The target is an FAD-binding FR-type domain-containing protein from a Candidatus Dojkabacteria bacterium: MPVKIFKSKIAYVEEIAESVHKLNIPLNEGETIEFEAGQFVNLLVAPGVRRSYSIASTPSYNTGIDLIADSVIGGPGSQFFANAKVGDNIEFLGPLGNFVYKEEEKPAYIFATGTGAVPFISMVTYALETLNTTRQIKLFLGFRHEKNVFYKDHFERLASYFPNFEFILSLSQPERDWQGYRGRITEHYLKAVETEKNFAGYVCGSRKMIDDVVLNLTNAGVVKENIYYEQYY

The starting design was a 75-residue minibinder: MSNYFSHADWDEFFTTVLDLAEELGAEVDLSEVIRMILDHDREMVRVGGGGRSHREVVDDMLRELREYVREQARR

Predicted structure:
């Protein structure tokens, strides 16, 4: 797919968790974007200021894209998403990146926290619903608080419909009445890899998060060359 | 596949290329720019930065990208 600059308008804006916004950006009539699940776009968020965002929608939706970002830090990208309104002009460059879903025989284990989950919304949904894969897929998704969680219902529905998909959602600082997994995802994925070390690992997030996951997995006997990552910053 | 350059690095690369291209009135081939970045990325993954810090590798990439844009402006 050749890289292009797309100029469009925002068709939908939703705050899907505290300070996390989803934008739907349809392309102009007759335009398409051909991308692979996991790729990102580079968005013009202010004059002379560009920020990259993973595509949240699946490649089967090629007449537009969905983007998701948090606004916690308050930089230009965060401000763009927090202030976005239906009808606003938007310009992006893409598709970009080589962190993409690949069908394989071995299981896929996915490790994400916060908005590091975004490329995996695309990957998991595409693999299960479009490719109809029988591959075993396990997603370890971590957030701090319940108010930070997004796409929980989506992943739960996928897990209920596709027996080859398991979704493990863990909160490090949940409310007292939280009935799901507690703590950082580290505890949960280390338990899983005691009995399965031959998988393709997918990690997305900060450099520190990626380094921690890679170190923990390799110390547990996972082959480093089977771990793939995308670093946000 | 593992990547060497982060989203933030790519942000800096595209900002630099597109701003300089506009300043100089140059037309740049974005597919070529991406190929240049991916080639360096792949090599840096292979050699682990080649004894340079991440920032030094990024600065080297930026120098190459600026030179490419300046070459396009001379056409």
């Amino acid at each position: 797919m050749p890289v292009k600059i797309f100029k469009s308008k925002i068709a939908y804006v939703e705050e899907i968790a505290e300070s996390v916004h989803k934008l739907n950006i349809p392309l102009n009539e007759g335009e398409t974007i051909e991308f692979e699940a996991g790729q990102f776009v580079n968005l013009l968020v202010a004059p002379g200021v560009r920020r990259s965002y993973s595509i949240a929608s699946t490649p089967s939706y090629n007449t537009g894209i969905d983007l998701i970002a948090d606004s916690v830090i308050g930089g230009p990208g965060s401000q763009f998403f927090a202030n976005a309104k239906v009808g606003d002009n938007i310009e992006f460059l893409g598709p970009l990146g080589n962190f993409v879903y690949k069908e394989e025989e071995k299981p896929a284990y996915i490790f994400a926290t916060g908005t590091g989950a975004v490329p995996f919304i695309s990957m998991v949904t595409y693999a299960l619903e479009t490719l109809n894969t029988t591959r075993q897929i396990k997603l370890f998704l971590g957030f701090r608080h319940e108010k930070n969680v997004f796409y929980k219902d989506h992943f739960e529905r996928l897990a209920s419909y596709f027996p080859n998909f398991e979704f493990i959602l863990s909160l490090s600082q949940p409310e007292r009445d939280w009935q799901g997994y507690r703590g950082r995802i580290t505890e949960h994925y280390l338990k899983a890899v005691e009995t399965e070390k031959n998988f393709a690992g997918y990690v997305c997030g900060s450099r520190k998060m990626i380094d921690d996951v890679v170190l923990n997995l390799t110390n547990a006997g996972v082959v480093k060359e089977n771990i793939y990552y995308e670093q946000y910053y | 596949m593992s990547n060497y350059f982060s989203h933030a690095d790519w942000d800096e690369f595209f900002t630099t290329v597109l701003d300089l291209a506009e300043e100089l009135g140059a037309e740049v081939d974005l597919s070529e720019v991406i190929r240049m970045i991916l080639d360096h990325d792949r090599e840096m993954v292979r050699v682990g930065g080649g004894g340079r810090s991440h920032r030094e590798v990024v600065d080297d990439m930026l120098r190459e990208l600026r030179e490419y844009v300046r070459e396009q402006a001379r056409r």

The site spanned a strand surface of the target (F40, N42, R50 to S54 and L93), the loop around L96, and both ends of the chain. The binder's first helix lay across the strands, its N-terminal loop ran alongside the target's C-terminal stretch, and its second helix met the target's V3, I5 and L96. All structures and binding effects here were computed, so experiments might show something different.

### Step 1: H to K at position 7

Changing H to K at position 7 made the modelled interface deteriorate sharply. At the start of the first helix, the binder's H7 had rested against the target's F40, S52, E230 and Y232. Lysine gained a salt bridge to E230 and a hydrogen bond to S54, but lost the packing on Y232 and the backbone hydrogen bonds around it. A flexible chain was probably a poor substitute for a ring here.

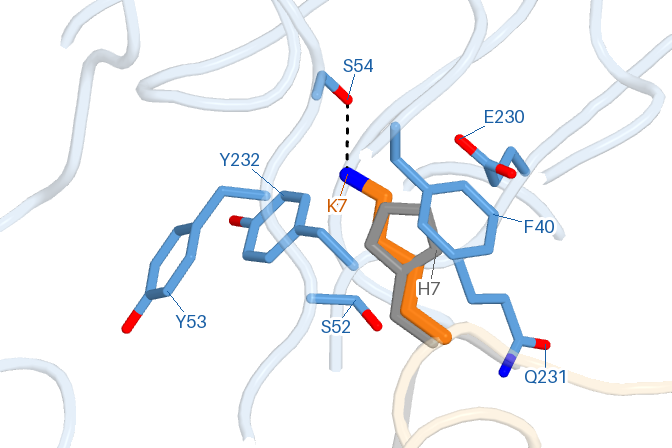
H to K at position 7 near F40, E230 and Y232, with the old side chain gray, the new one orange and target residues blue. These views use one predicted model apiece and draw its polar contacts as dashes; a bond that most other predictions lack is treated as absent in the text.

### Step 2: D to A at position 11

Replacing D with A at position 11 was predicted to weaken binding. From the first helix, the aspartate had hydrogen-bonded to the target's N42 and S52 while lying against R50 and R51. Alanine, with neither charge nor polar atoms on its side chain, kept only the contact with R51. The binder kept D11.

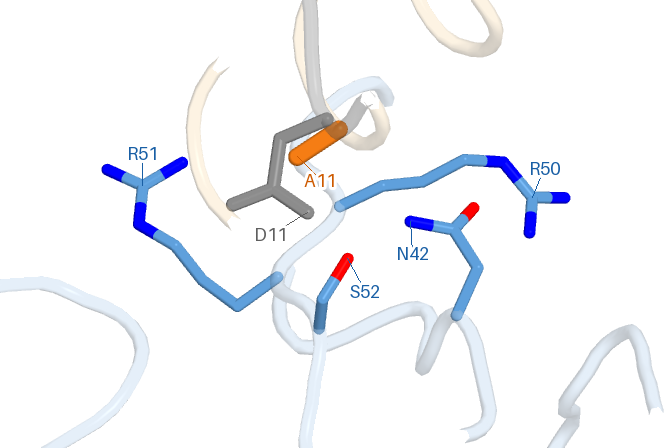
D to A at position 11, with the target's N42, R50, R51 and S52.

### Step 3: S to V at position 31

S to V at position 31 came out behind in the prediction. This serine, in the second helix, had only grazed the target's V3, and valine made no consistent contact. So small a contact change hardly explains the result, although valine's β-branched shape is generally unfavorable in helices.

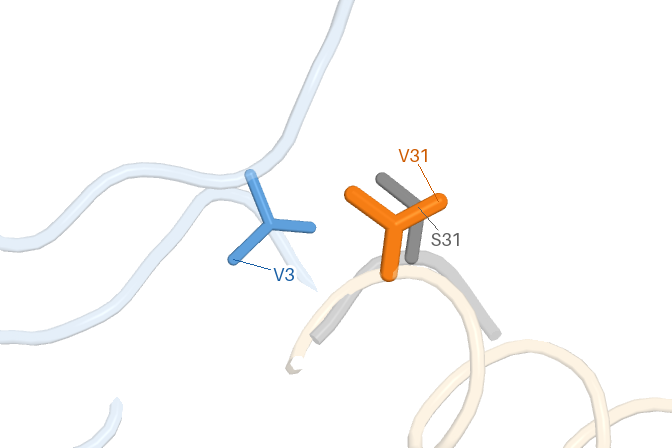
S to V at position 31, beside the target's V3.

### Step 4: N to H at position 3

The design with N changed to H at position 3 underperformed in silico. In the binder's N-terminal loop, asparagine had lightly brushed the target's N98, F99, Y229 and E230. Histidine hydrogen-bonded to N98 and the F99 backbone and packed against both residues and E230. These closer contacts leave the loss unexplained.

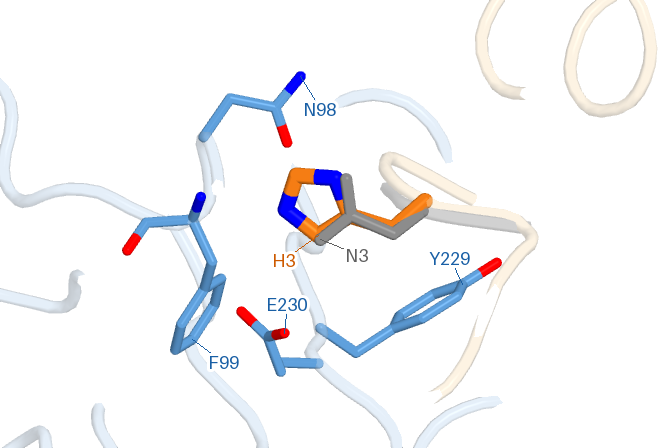
N to H at position 3, with the target's N98, F99, Y229 and E230.

### Step 5: W to Y at position 10

With W changed to Y at position 10, the modelled interface improved. Both rings packed from the first helix onto the target's F40, and the binder's L30 now also reached the target's L93. The smaller ring may have let the helices settle more snugly while preserving the aromatic contact. This design became the running best.

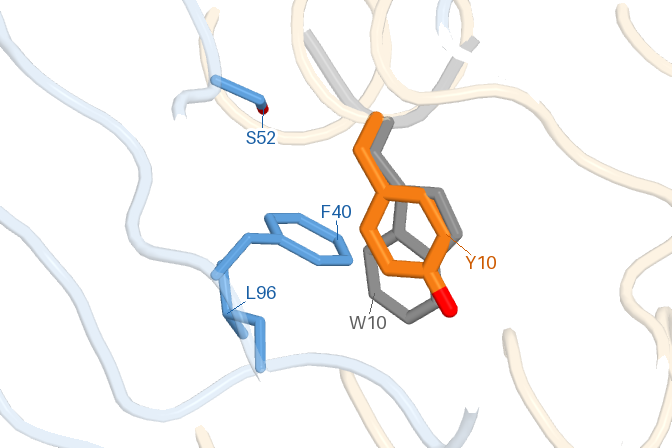
W to Y at position 10, near the target's F40, S52 and L96.

### Step 6: D to S at position 11

Substituting D to S at position 11 was expected to hurt. Serine still hydrogen-bonded to the target's N42 and S52 and added a bond to the R50 backbone, but it lost the packing on R50 and R51. As with alanine, the negative charge beside those arginines was gone, which suggests that hydrogen bonding alone could not replace aspartate.

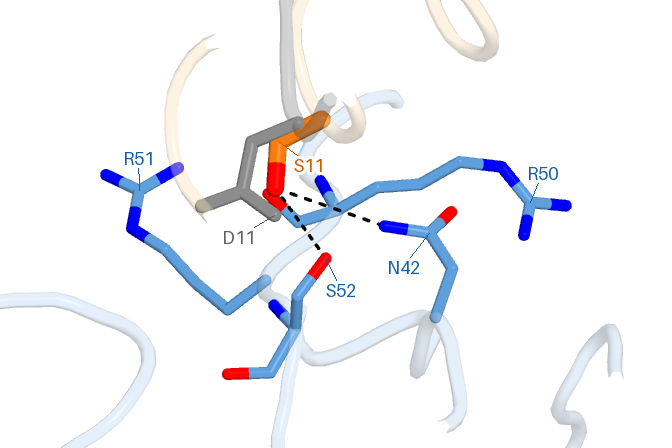
D to S at position 11, among the target's N42, R50, R51 and S52.

### Step 7: N to R at position 3

N to R at position 3 left the prediction about level. In the running best, the asparagine hydrogen-bonded to the target's N98 and E230. Arginine kept a bond to N98, formed a salt bridge with E230 and bonded to Y229 through its backbone. However, the binder's S2 lost its hold on the target's I227 backbone, possibly cancelling the gains. N3 stayed.

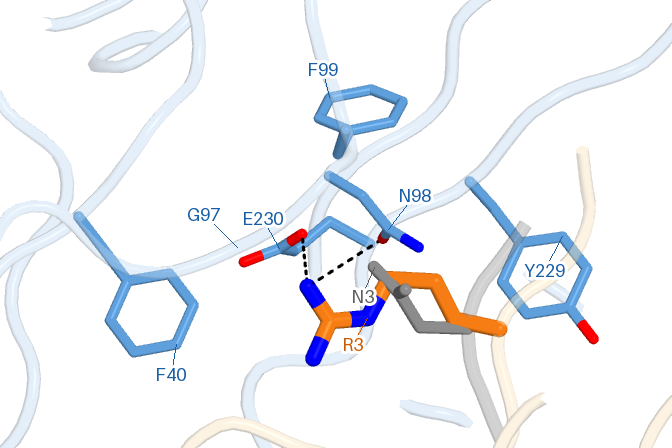
N to R at position 3, with the target's N98, Y229 and E230.

### Step 8: D to K at position 11

D to K at position 11 was predicted to weaken binding severely. Lysine lost the hydrogen bonds to the target's N42 and S52 and put a positive charge close to R51. The binder's F14 also slipped off the target's L96. Repulsion plausibly explains why reversing the charge cost more than removing it.

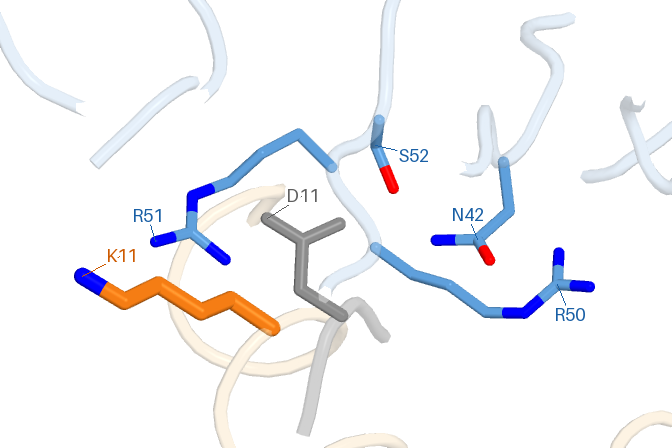
D to K at position 11, facing the target's R50 and R51.

### Step 9: H to R at position 7

Changing H to R at position 7 underperformed in silico. Histidine, which by now also hydrogen-bonded to the target's E230, gave way to a residue that formed a salt bridge there and bonded to S54. Unlike lysine, arginine preserved the packing on Y232 and the local backbone bonds, perhaps explaining the milder loss. The bond from the binder's S2 to the target's I227 disappeared, though, and again the salt bridge brought no net benefit.

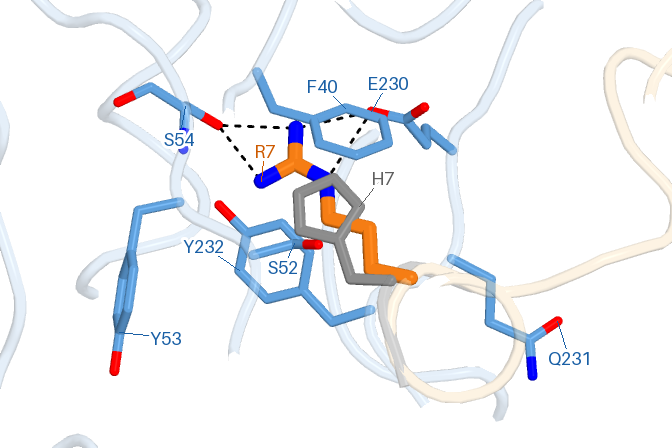
H to R at position 7, with the target's F40, S54, E230 and Y232.

### Step 10: Y to I at position 10

Y to I at position 10 came out far behind in the prediction. Where tyrosine had packed on the target's F40, isoleucine made only glancing contact with F40, N42 and S52. The binder's S2 and N3 also lost hydrogen bonds. Hydrophobicity alone seemed insufficient, as both aromatic residues had reached F40 properly and the shorter, branched one did not.

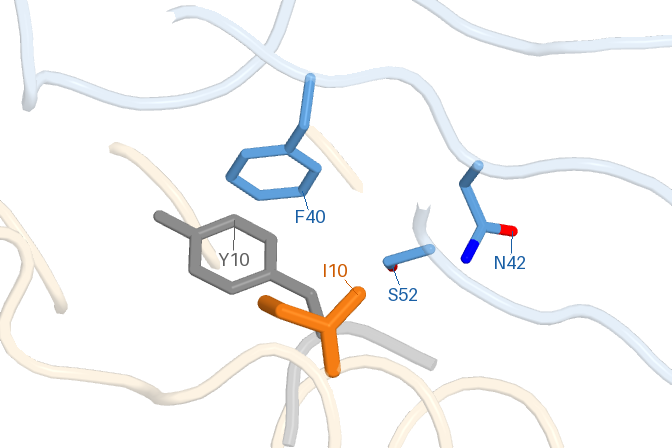
Y to I at position 10, near the target's F40, N42 and S52.

### Step 11: N to Y at position 3

The modelled interface deteriorated badly with N changed to Y at position 3. The hydrogen bonds to the target's N98 and E230 vanished, leaving a faint contact with N98. The whole binder shifted, pulling its S2 off the target's I227 and Y229 and breaking the backbone bond from its H7 to the target's Q231. This spot probably could not accommodate a large, rigid ring, although flexible arginine had fitted.

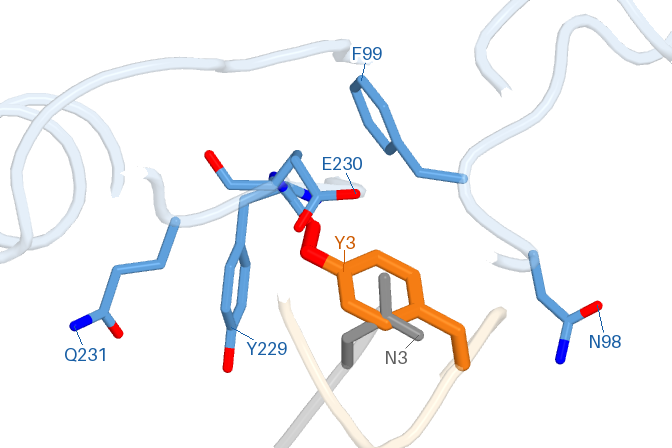
N to Y at position 3, with the target's N98, Y229, E230 and Q231.

### Step 12: F to L at position 14

F to L at position 14 was predicted to strengthen binding. Phenylalanine, in the first helix, had packed on the target's N42, L93 and L96, whereas leucine retained only N42. Meanwhile, the binder's S31 gained a hydrogen bond to the backbone of the target's V3. Less bulk may have allowed the second helix to sit better. The running best now carried Y10 and L14.

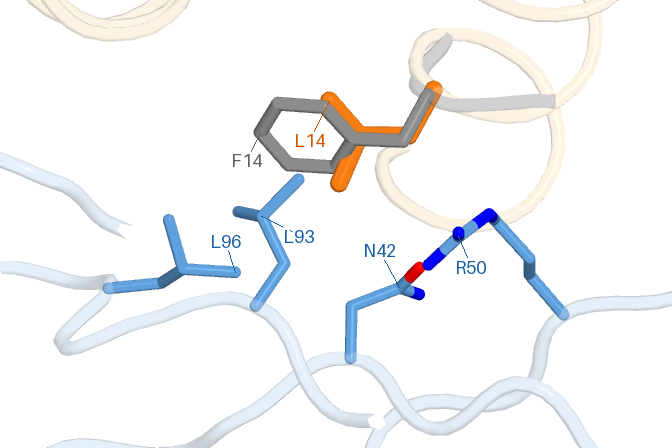
F to L at position 14, with the target's N42, L93 and L96.

### Step 13: A to V at position 8

A to V at position 8 made little difference in silico. Both residues packed from the first helix onto Y233, the target's last residue, but the backbone hydrogen bond to Y232 was absent with valine. The extra bulk offered no evident advantage, and A8 stayed.

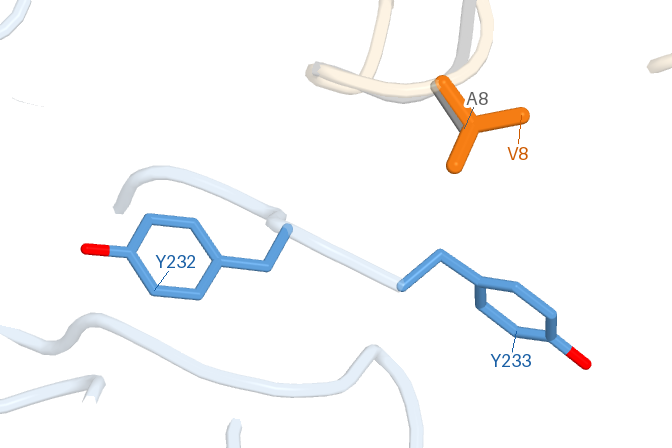
A to V at position 8, beside the target's Y232 and Y233.

### Step 14: I to H at position 34

The design with I changed to H at position 34 outperformed the running best in silico and replaced it. Isoleucine had packed from the second helix onto the target's V3 and L96. Histidine kept that packing and also reached G97, hydrogen-bonding to its backbone. Elsewhere, the binder's Y10 met the target's L96, its L38 met N98, and its N3 traded a bond to N98 for one to the Y229 backbone. A polar group likely suited this border between hydrophobic side chains and exposed backbone.

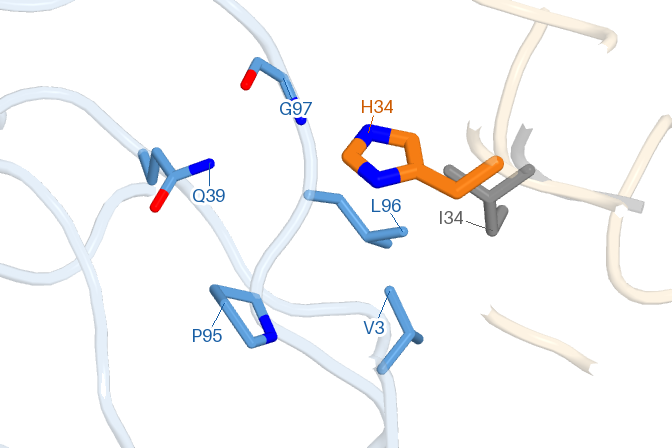
I to H at position 34, with the target's V3, L96 and G97.

### Step 15: H to F at position 7

H to F at position 7 came out roughly even in the prediction. Phenylalanine kept the packing on the target's F40, S52, E230 and Y232 and added Y53, while losing hydrogen bonds to E230 and the Y232 backbone. A few nearby binder contacts also lapsed. Given the lysine and arginine results, a ring appeared to matter more here than a polar link to E230. H7 was retained.

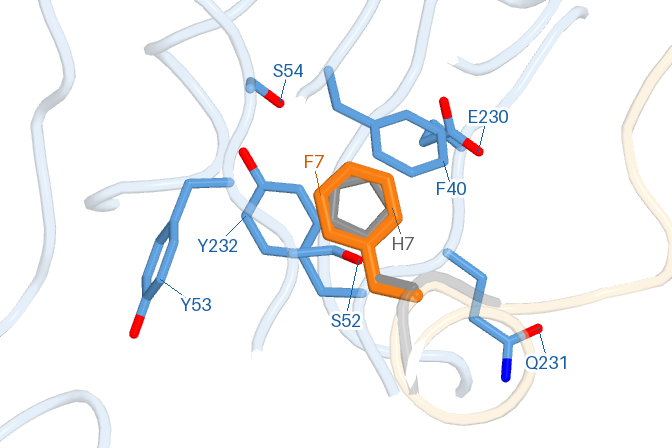
H to F at position 7, among the target's F40, Y53, E230 and Y232.

### Step 16: S to Y at position 31

Replacing S with Y at position 31 was expected neither to help nor to hurt. Serine's hydrogen bond to the backbone of the target's V3 was exchanged for packing on the target's M1. Either contact may have sufficed, whereas valine had earlier offered neither. The serine remained.

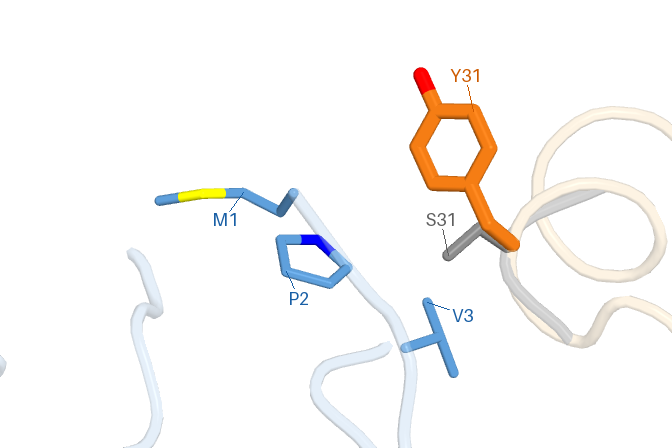
S to Y at position 31, next to the target's M1, P2 and V3.

### Step 17: N to H at position 3

N to H at position 3, now made on the updated running best, left predicted binding about unchanged. Asparagine's hydrogen bonds to the target's Y229 backbone gave way to packing on N98 and F99 and a bond to the N98 backbone. The same substitution had been unfavorable in the starting design, so its effect apparently depended on the rest of the binder. It was not carried forward.

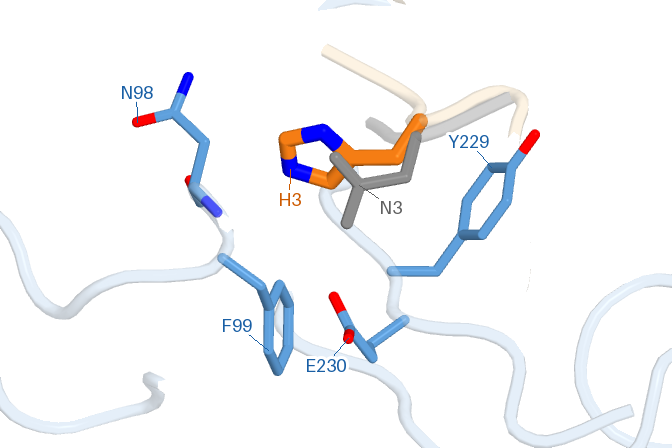
N to H at position 3, near the target's N98, F99 and Y229.

### Step 18: H to E at position 34

With H changed to E at position 34, the modelled interface held about steady. Glutamate still packed on the target's V3 and L96 and hydrogen-bonded to the G97 backbone, though the binder's Y10 lost contact with L96. That shared hydrogen bond, which isoleucine could not make, seemed more important than the ring. H34 stayed.

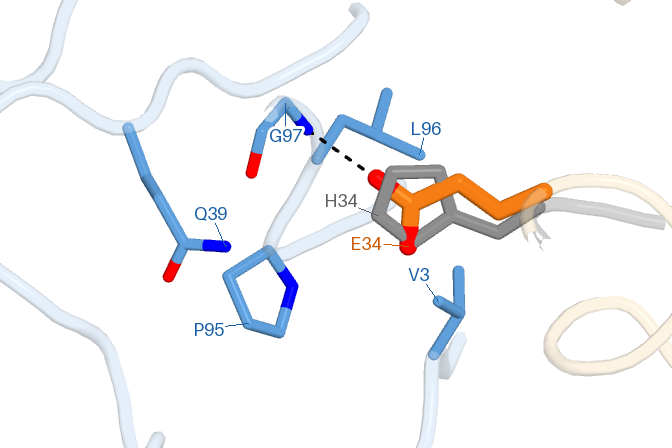
H to E at position 34, with the target's V3, L96 and G97.

### The resulting design

The overall best design combined W to Y at position 10, F to L at position 14 and I to H at position 34: MSNYFSHADYDEFLTTVLDLAEELGAEVDLSEVHRMILDHDREMVRVGGGGRSHREVVDDMLRELREYVREQARR

It came out far ahead of the starting design in the prediction, and its interface was modelled with confidence.

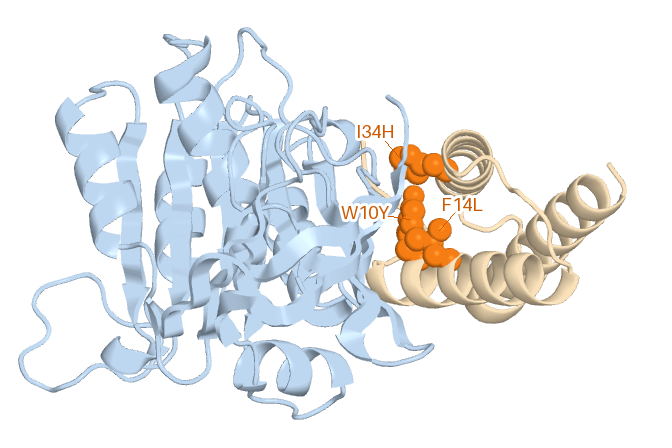
The final complex, with the target pale blue, the binder pale orange and the side chains that differ from the start as orange spheres.

### What this target wants from a binder

The predictions favor a first helix anchored by positions 7, 10 and 11. Position 7 prefers a ring, histidine or phenylalanine, against the target's F40 and Y232. Position 10 needs an aromatic side chain on F40, with tyrosine ahead of tryptophan. Position 11 favors aspartate, which bonds to the target's N42 and S52 beside R50 and R51. At position 14, leucine is preferred to the bulkier phenylalanine.

In the second helix, the predictions favor a residue at position 34 that can pack on the target's V3 and L96 while bonding to the G97 backbone, as histidine and glutamate did. Position 31 accepts serine or tyrosine. The binder's N-terminal loop does well lying along the target's I227 to Y229 backbone, with asparagine at position 3 unbeaten by the alternatives tried.

The substitutions to avoid, by these predictions, are lysine or arginine at position 7, isoleucine at 10, valine at 31, tyrosine at 3, and loss of the negative charge at 11, above all its reversal.